A binder for this site had to cover a patch of aromatic and aliphatic side chains while satisfying the charged and polar groups around its rim. The target was the molybdopterin synthase sulfur carrier subunit from an unclassified Ferrovum. All structures and binding effects described here came from computation, not measurement.

Target sequence: MNVTVKYFASLREKLNLSEEQLTLPQGVNQGDQLKAFLCLRGPQWQKVFQETGPLQIAINQERASWQDIFSDNDEIALFPPVTGG

Starting binder: SKVERIIELLYNADLGDEEEVERVKEEIVEILLEIDKKEYHELMDRLITAAENGEMPGAKIDFLWDALSEARRRQRARERARERGEHGEHHQ

Folding the sequences together gives this model.
């Protein structure tokens, strides 16, 4: 499965990465699984995700939950929490 | 630009004014129906950054997500209406 992952705001800055194409292993098709997969890259990724707080996710330009299933060629955006209401 | 117009509308909006909320949401939705993926990414990155820095209330980001959801809903409805029209003609 191939997806595009976008990183906004402080995630983009701390990772020095705005976007990447990923080939995901079988069984990685939800946001929680994607986050765990990215954390396997090393402690720098784990630290950035912890420092940023509870991350938010969008799938194909719509806000989503971490349990929503994404598909091949989807765009997944990860971004910091925004305190609103 | 389309991005700049949406940002201007969000900064100026009074979310406590129900009539203004409806008017502003409709205008933003109309613009969102015409932006491309690059414009969407620029818009969201700029506004989430502003909100993270305390320069824009998070409630306005929530409002933008609601407008995006409405825009994508309208796109899907337009696509379904086209498909029904084509299939309706071929049912004879």
């Amino acid at each position: 499965m191939n997806v595009t992952v976008k990183y906004f705001a402080s995630l983009r800055e701390k990772l020095n990465l705005s976007e990447e194409q990923l080939t995901l292993p079988q069984g990685v098709n939800q946001g929680d699984q994607l986050k765990a997969f990215l954390c396997l890259r090393g402690p720098q990724w784990q630290k950035v995700f912890q420092e940023t707080g509870p991350l938010q996710i969008a799938i194909n330009q719509e806000r989503a939950s971490w349990q929503d299933i994404f598909s091949d060629n989807d765009e997944i955006a990860l971004f910091p929490p925004v305190t609103g209401g | 630009s389309k991005v700049e117009r949406i940002i201007e509308l969000l900064y100026n909006a009074d979310l406590g004014d129900e009539e203004e909320v409806e008017r502003v949401k409709e205008e933003i939705v109309e613009i969102l129906l015409e932006i491309d993926k690059k414009e969407y990414h620029e818009l969201m990155d700029r506004l989430i950054t502003a909100a993270e820095n305390g320069e824009m209330p998070g409630a306005k980001i929530d409002f933008l997500w609601d407008a995006l959801s409405e825009a994508r809903r309208r796109q899907r409805a337009r696509e379904r209406a086209r498909e029904r029209g084509e299939h309706g003609e071929h049912h004879q």

Binder helix 3 lay across target F8, A9 and F79. Helix 4 met target Q61, E62 and R63 and the tail beginning at V82.

In trial 1, the predicted affinity of H41K+D45Y+S69A+R72S came out far behind the starting design. No reliable binding mode emerged. Binder H41 had hydrogen-bonded to target E75, binder D45 had paired with target R12, and binder R72 had hydrogen-bonded to target Q61. Disturbing these polar anchors together may have been too costly.

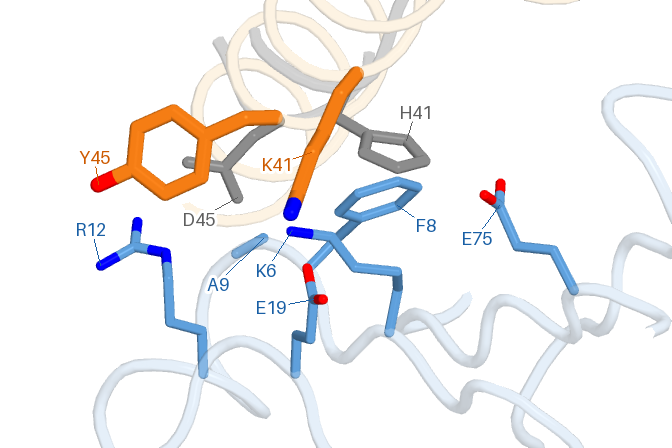
H41K and D45Y laid onto the earlier pose near target F8, R12 and E75, with old side chains gray, new ones orange and target residues blue. Here and below, any dashes link polar atoms that lie close in one sampled model; the text counts only contacts that most of the models share.

In trial 2, D45P+A51V+E52L+R76K was predicted to lower affinity sharply. Its placement was uncertain. Leucine cannot reproduce the hydrogen bonds from binder E52 to target S10, and proline at 45 probably strained helix 3 besides removing a salt bridge.

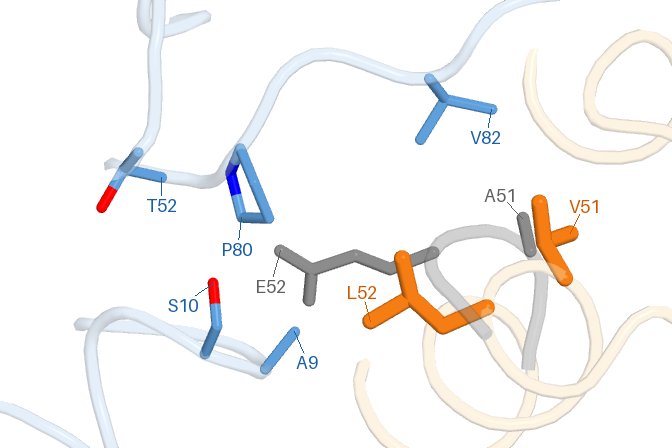
E52L and A51V laid onto the earlier pose near target S10, P80 and V82.

Trial 3, Y40K+I48M, performed worse in the model than the best design so far. Binder Y40 had rested against target Q61, which lysine only grazed. Methionine at 48 kept target F8 and F79 but traded A9 and P80 for V82. Two more flexible side chains may have fitted less snugly.

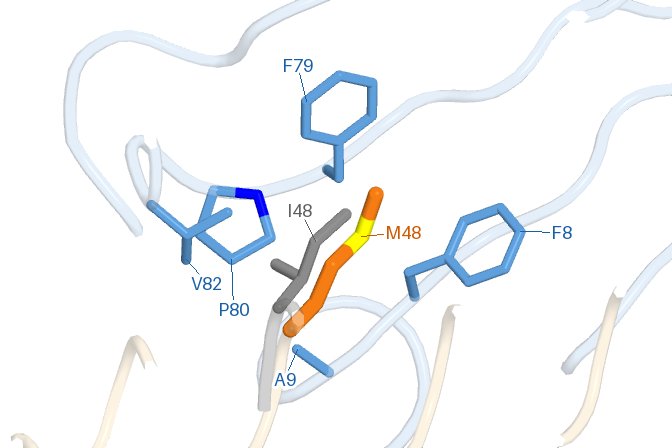
I48M among target F8, A9, F79, P80 and V82.

Carrying I48V+E52W+D62E+R76S in trial 4, the binder was expected to attach far less firmly. The complex could not be modelled with confidence. Tryptophan put bulk where binder E52 had bonded to target S10, and serine could not replace the salt bridge from binder R76 to target E62.

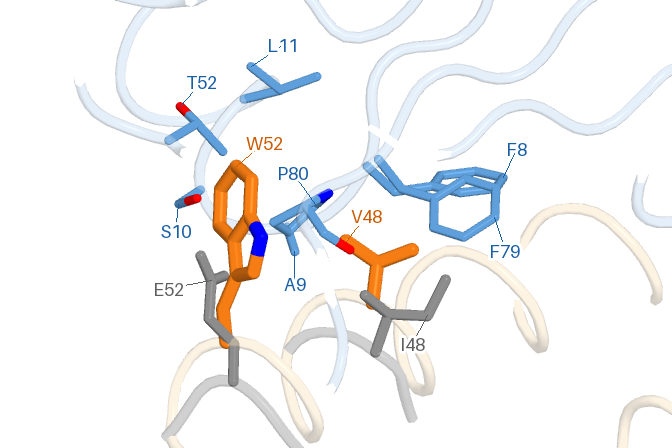
I48V and E52W laid onto the earlier pose near target F8, S10 and F79.

For trial 5, W65Y+R72M, the prediction was a large loss of affinity. Binder W65 had covered target A58, E62, R63 and F79. Tyrosine might have buried an unpaired hydroxyl there, while methionine lacked the donors that binder R72 offered target Q61. Without a trustworthy structure, both explanations stayed tentative.

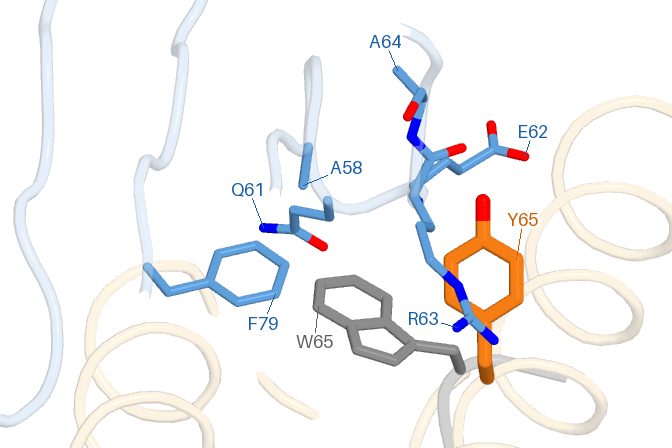
W65Y laid onto the earlier pose near target A58, R63 and F79.

For predicted binding, I48T+E52Q in trial 6 made little difference, and it was not kept. Threonine, branched like isoleucine, held target A9, F79 and P80 but lost F8, while binder M44 gained target F79. Glutamine preserved the hydrogen bonds to target S10, suggesting that position 52 needed polar groups more than charge.

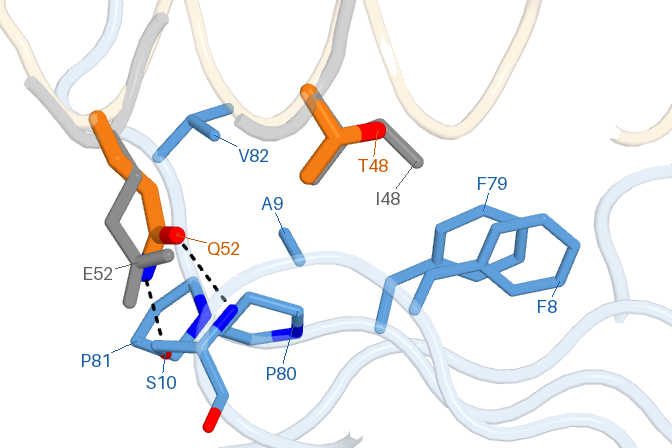
I48T and E52Q near target A9, S10, F79 and P80.

In trial 7, the computed affinity of Y40L+D45M+I48R+A59G fell far behind the best design so far. It found no dependable orientation. Arginine at 48 would bring charge onto target F8 and F79, and methionine at 45 could not pair with target R12.

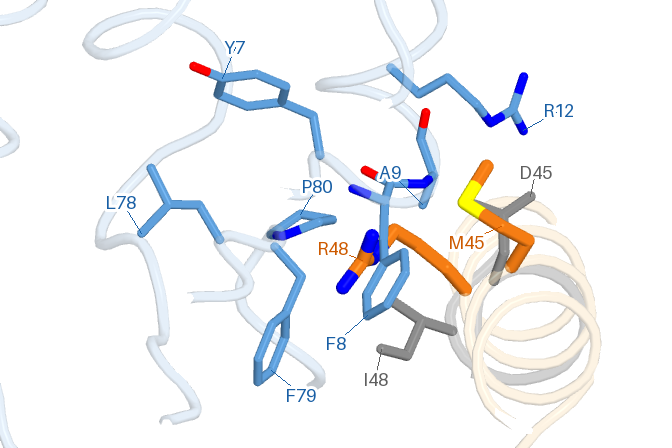
I48R and D45M laid onto the earlier pose near target F8, R12 and F79.

Trial 8, H41W+I48L+D66A+L68T, was predicted to lower affinity. Tryptophan at 41 reached target Q61 and A77 but lost histidine's hydrogen bond to target E75. Leucine at 48 gave up target A9 and P80, as methionine had, hinting that shape mattered there. Binder positions 66 and 68 contributed little contact before or after.

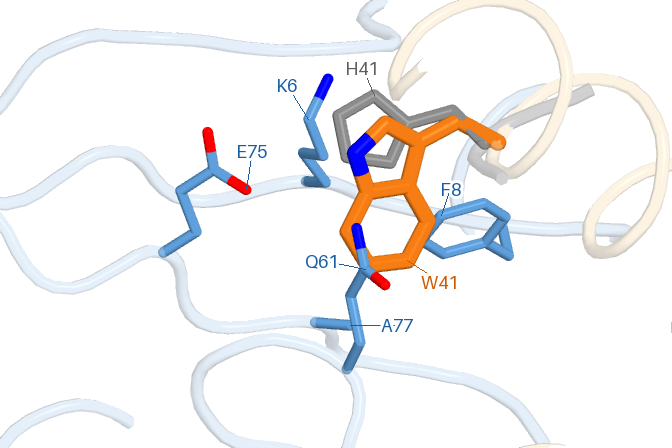
H41W beside target K6, F8, Q61, E75 and A77.

In trial 9, I48V+A51R+R72N+R76I performed much worse in the model. No convincing complex formed. The mutations removed both binder arginines facing target Q61 and E62, and put a long, charged side chain where binder A51 had fitted against target V82.

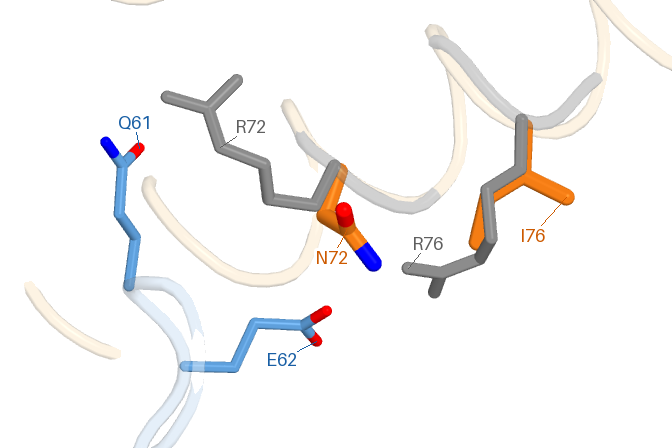
R72N and R76I laid onto the earlier pose near target Q61 and E62.

With K37M+Y40M+M44K+R72M in trial 10, the binder was expected to hold far less firmly. Its position was unresolved, but the chemistry looked mismatched: charge was removed opposite target E75, where binder K37 had made a salt bridge, and added at 44, against the ring of target F8.

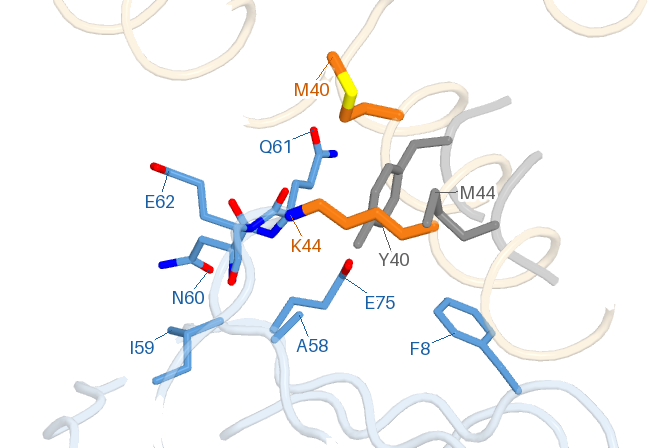
M44K and Y40M laid onto the earlier pose near target F8 and Q61.

For trial 11, Y40H+T49W+A59H+S69K, the forecast was a steep loss of affinity. Histidine at 40 still met target Q61, and tryptophan at 49 spread over target A9, S10 and E13, where threonine had made only glancing contact. Binder residues 59 and 69 lost faint contacts. These changes did not explain so large a drop.

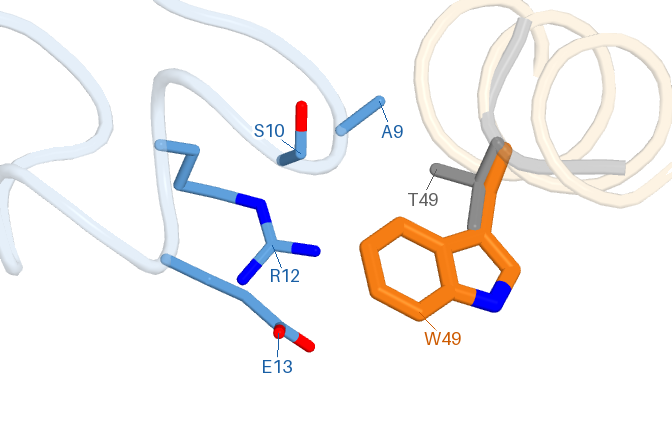
W49 from the T49W mutation near target A9, S10, R12 and E13.

In trial 12, W65F+L68T was beneficial for predicted binding and became the best design so far. Phenylalanine kept target A58, R63 and F79 while releasing E62, and threonine settled against target Q61, which leucine had only brushed. A compact, nonpolar ring beside a smaller polar neighbour may have fitted better, though neither mutation was tested alone.

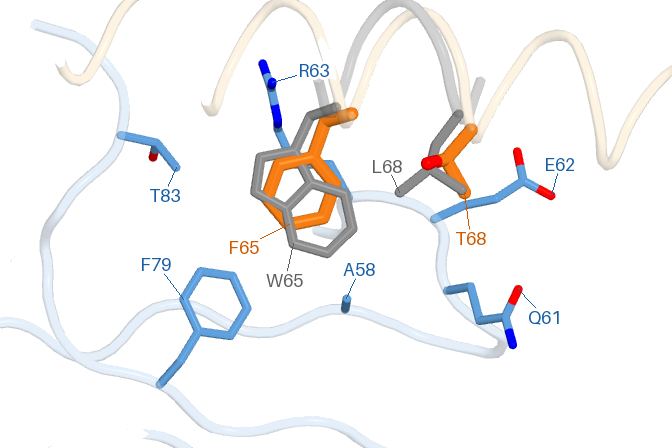
W65F and L68T near target A58, Q61, R63 and F79.

In trial 13, the predicted affinity of H41Q+I61H+D62Q+R72Q came out far behind this new best. No pose could be trusted. Glutamine at 62 could not retain aspartate's salt bridge to target R63, and the hydrogen-bonding residues at binder 41 and 72 changed too.

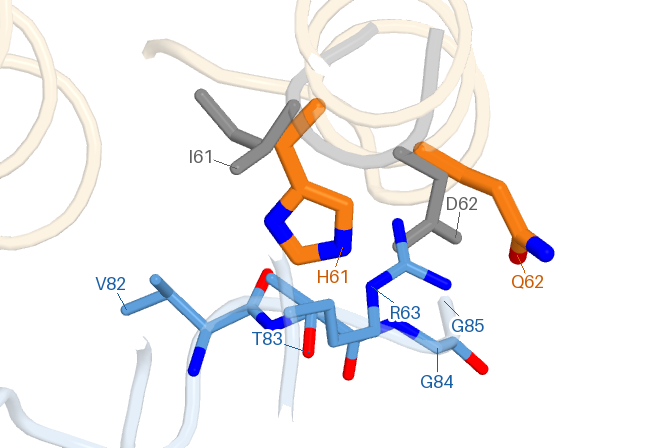
I61H and D62Q laid onto the earlier pose near target R63, V82 and T83.

Trial 14, I61V+F65K+S69T+R72K, was computed to weaken binding greatly. Although valine at 61 packed against target V82, lysine at 65 kept only target F79. The hydrogen bonds from binder 69 to target E62 and binder 72 to target Q61 disappeared, as did binder D62's salt bridge. Lysine at 65 may have been unwelcome so near positive target R63.

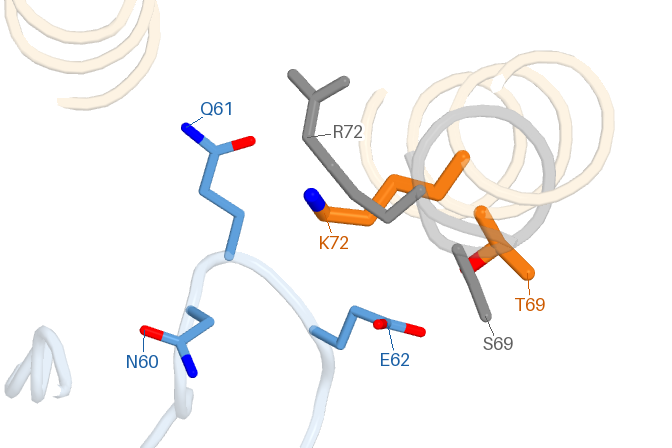
R72K and S69T near target N60, Q61 and E62.

In trial 15, V3L+H41Y+T49V+F63L performed better in the model, and all four mutations were carried forward. Tyrosine kept histidine's contacts, including the hydrogen bond to target E75, and added target Q61. Valine at 49 gave target A9 a nonpolar partner, and binder K37 and M44 gained packing on target E75 and F79, respectively. Binder positions 3 and 63 made no lasting target contact, though indirect effects remained possible.

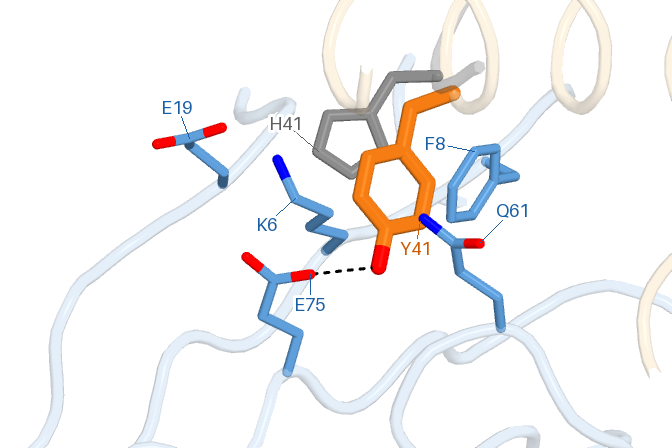
H41Y beside target K6, F8, Q61 and E75.

Carrying S1G+G58P+L64F+R73K in trial 16, the binder was expected to attach about as firmly as the best design so far, which stayed in place. Proline, which has no backbone NH, exchanged glycine's backbone hydrogen bond to target G84 for packing on target T83, perhaps an even trade. The other mutated positions did not engage the target.

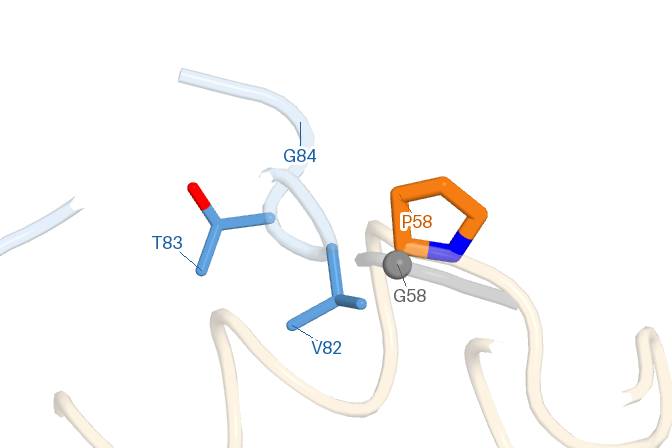
G58P near target V82, T83 and G84.

For trial 17, I48T+A51V+D62E+R72I, the prediction was a loss of affinity. Threonine at 48 lacked isoleucine's contacts with target F8, F79 and V82, while valine at 51 still met V82. Glutamate at 62 kept the salt bridge to target R63 but lost aspartate's hydrogen bonds to the backbone of target G84 and G85, suggesting that length mattered. Isoleucine at 72 could not hydrogen-bond to target Q61.

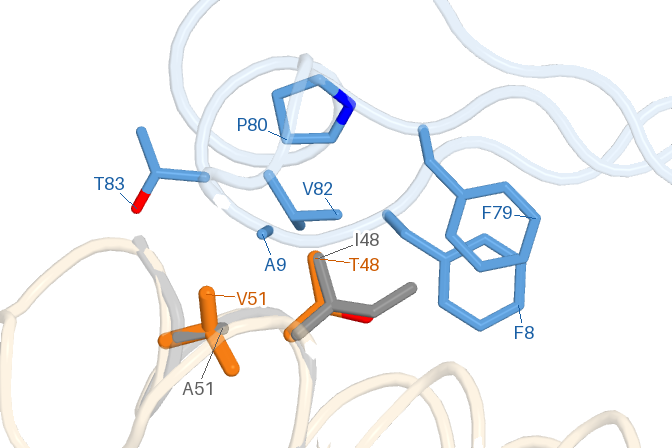
I48T and A51V near target A9, F79, P80 and V82.

In trial 18, Y41W+I61L was harmful to predicted binding. Tryptophan retained tyrosine's contacts, this time including the hydrogen bond to target E75, and added target A77. Leucine at 61 touched target V82 instead of T83. That shift or crowding by the larger ring might have been responsible, but the contacts did not settle it.

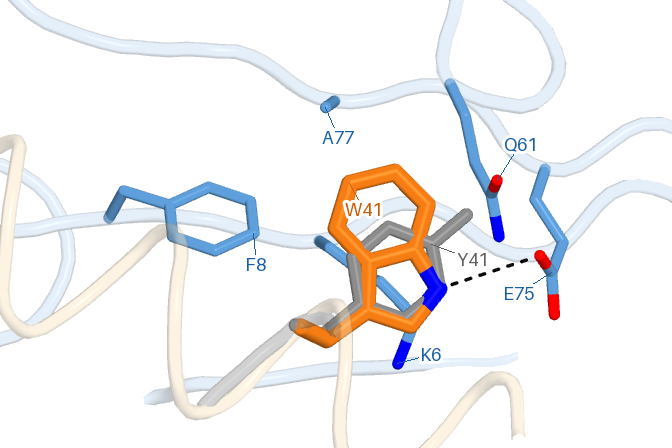
Y41W beside target K6, F8, Q61, E75 and A77.

In trial 19, the computed affinity of I61M+T68D came out far behind the best design so far. Methionine left target T83 and only skimmed V82, while aspartate loosened the contact with target Q61 and placed negative charge near target E62. On helix 3, binder M44 lost target F8 and F79, suggesting that the disturbance spread across the interface.

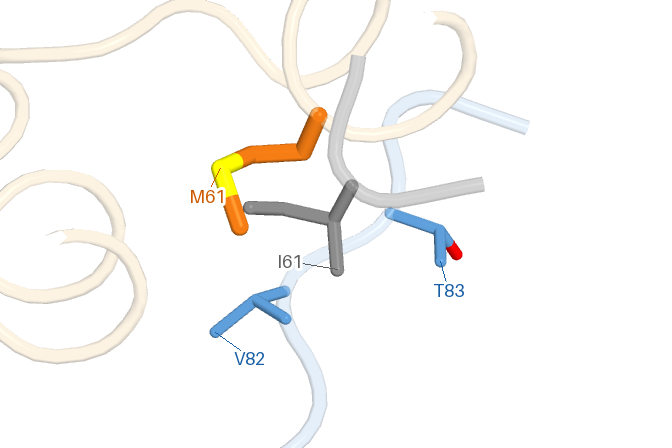
I61M near target V82 and T83.

The best design overall was that of trial 15, with far stronger predicted binding than the start and a confidently modelled interface. It carried V3L+H41Y+T49V+F63L+W65F+L68T.

Final binder: SKLERIIELLYNADLGDEEEVERVKEEIVEILLEIDKKEYYELMDRLIVAAENGEMPGAKIDLLFDATSEARRRQRARERARERGEHGEHHQ

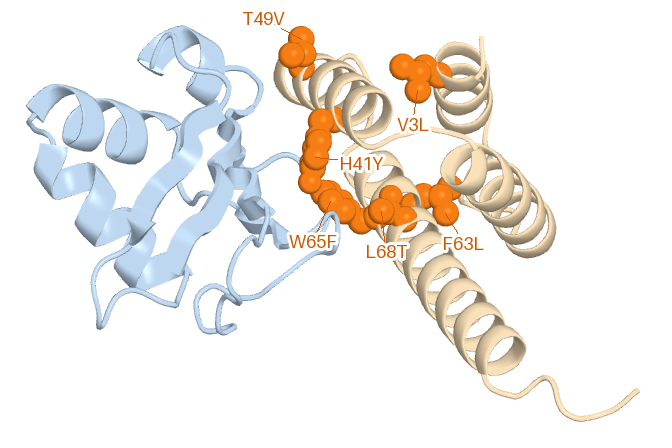
The final complex, with the target pale blue, the binder pale orange and side chains that differ from the start as orange spheres.

The predictions favored a nonpolar center, with binder M44, I48, V49 and F65 covering target F8, A9 and F79, and a small residue at 51 against target V82. They favored tyrosine at binder 41, which both packed and hydrogen-bonded to target E75. Binder I61 suited target T83, and binder Y40 and T68 suited target Q61.

Around the rim, they favored matched partners: binder K37 for target E75, binder D45 for target R12, glutamate or glutamine at binder 52 for target S10, and binder D62 for target R63 and the tail backbone. Binder S69, R72 and R76 served target Q61 and E62. Because mutations always came in groups, these preferences remained inferences. The models argued against charge in the nonpolar center, against stripping polar partners from the rim, and against assuming that a larger side chain with more contacts would bind better.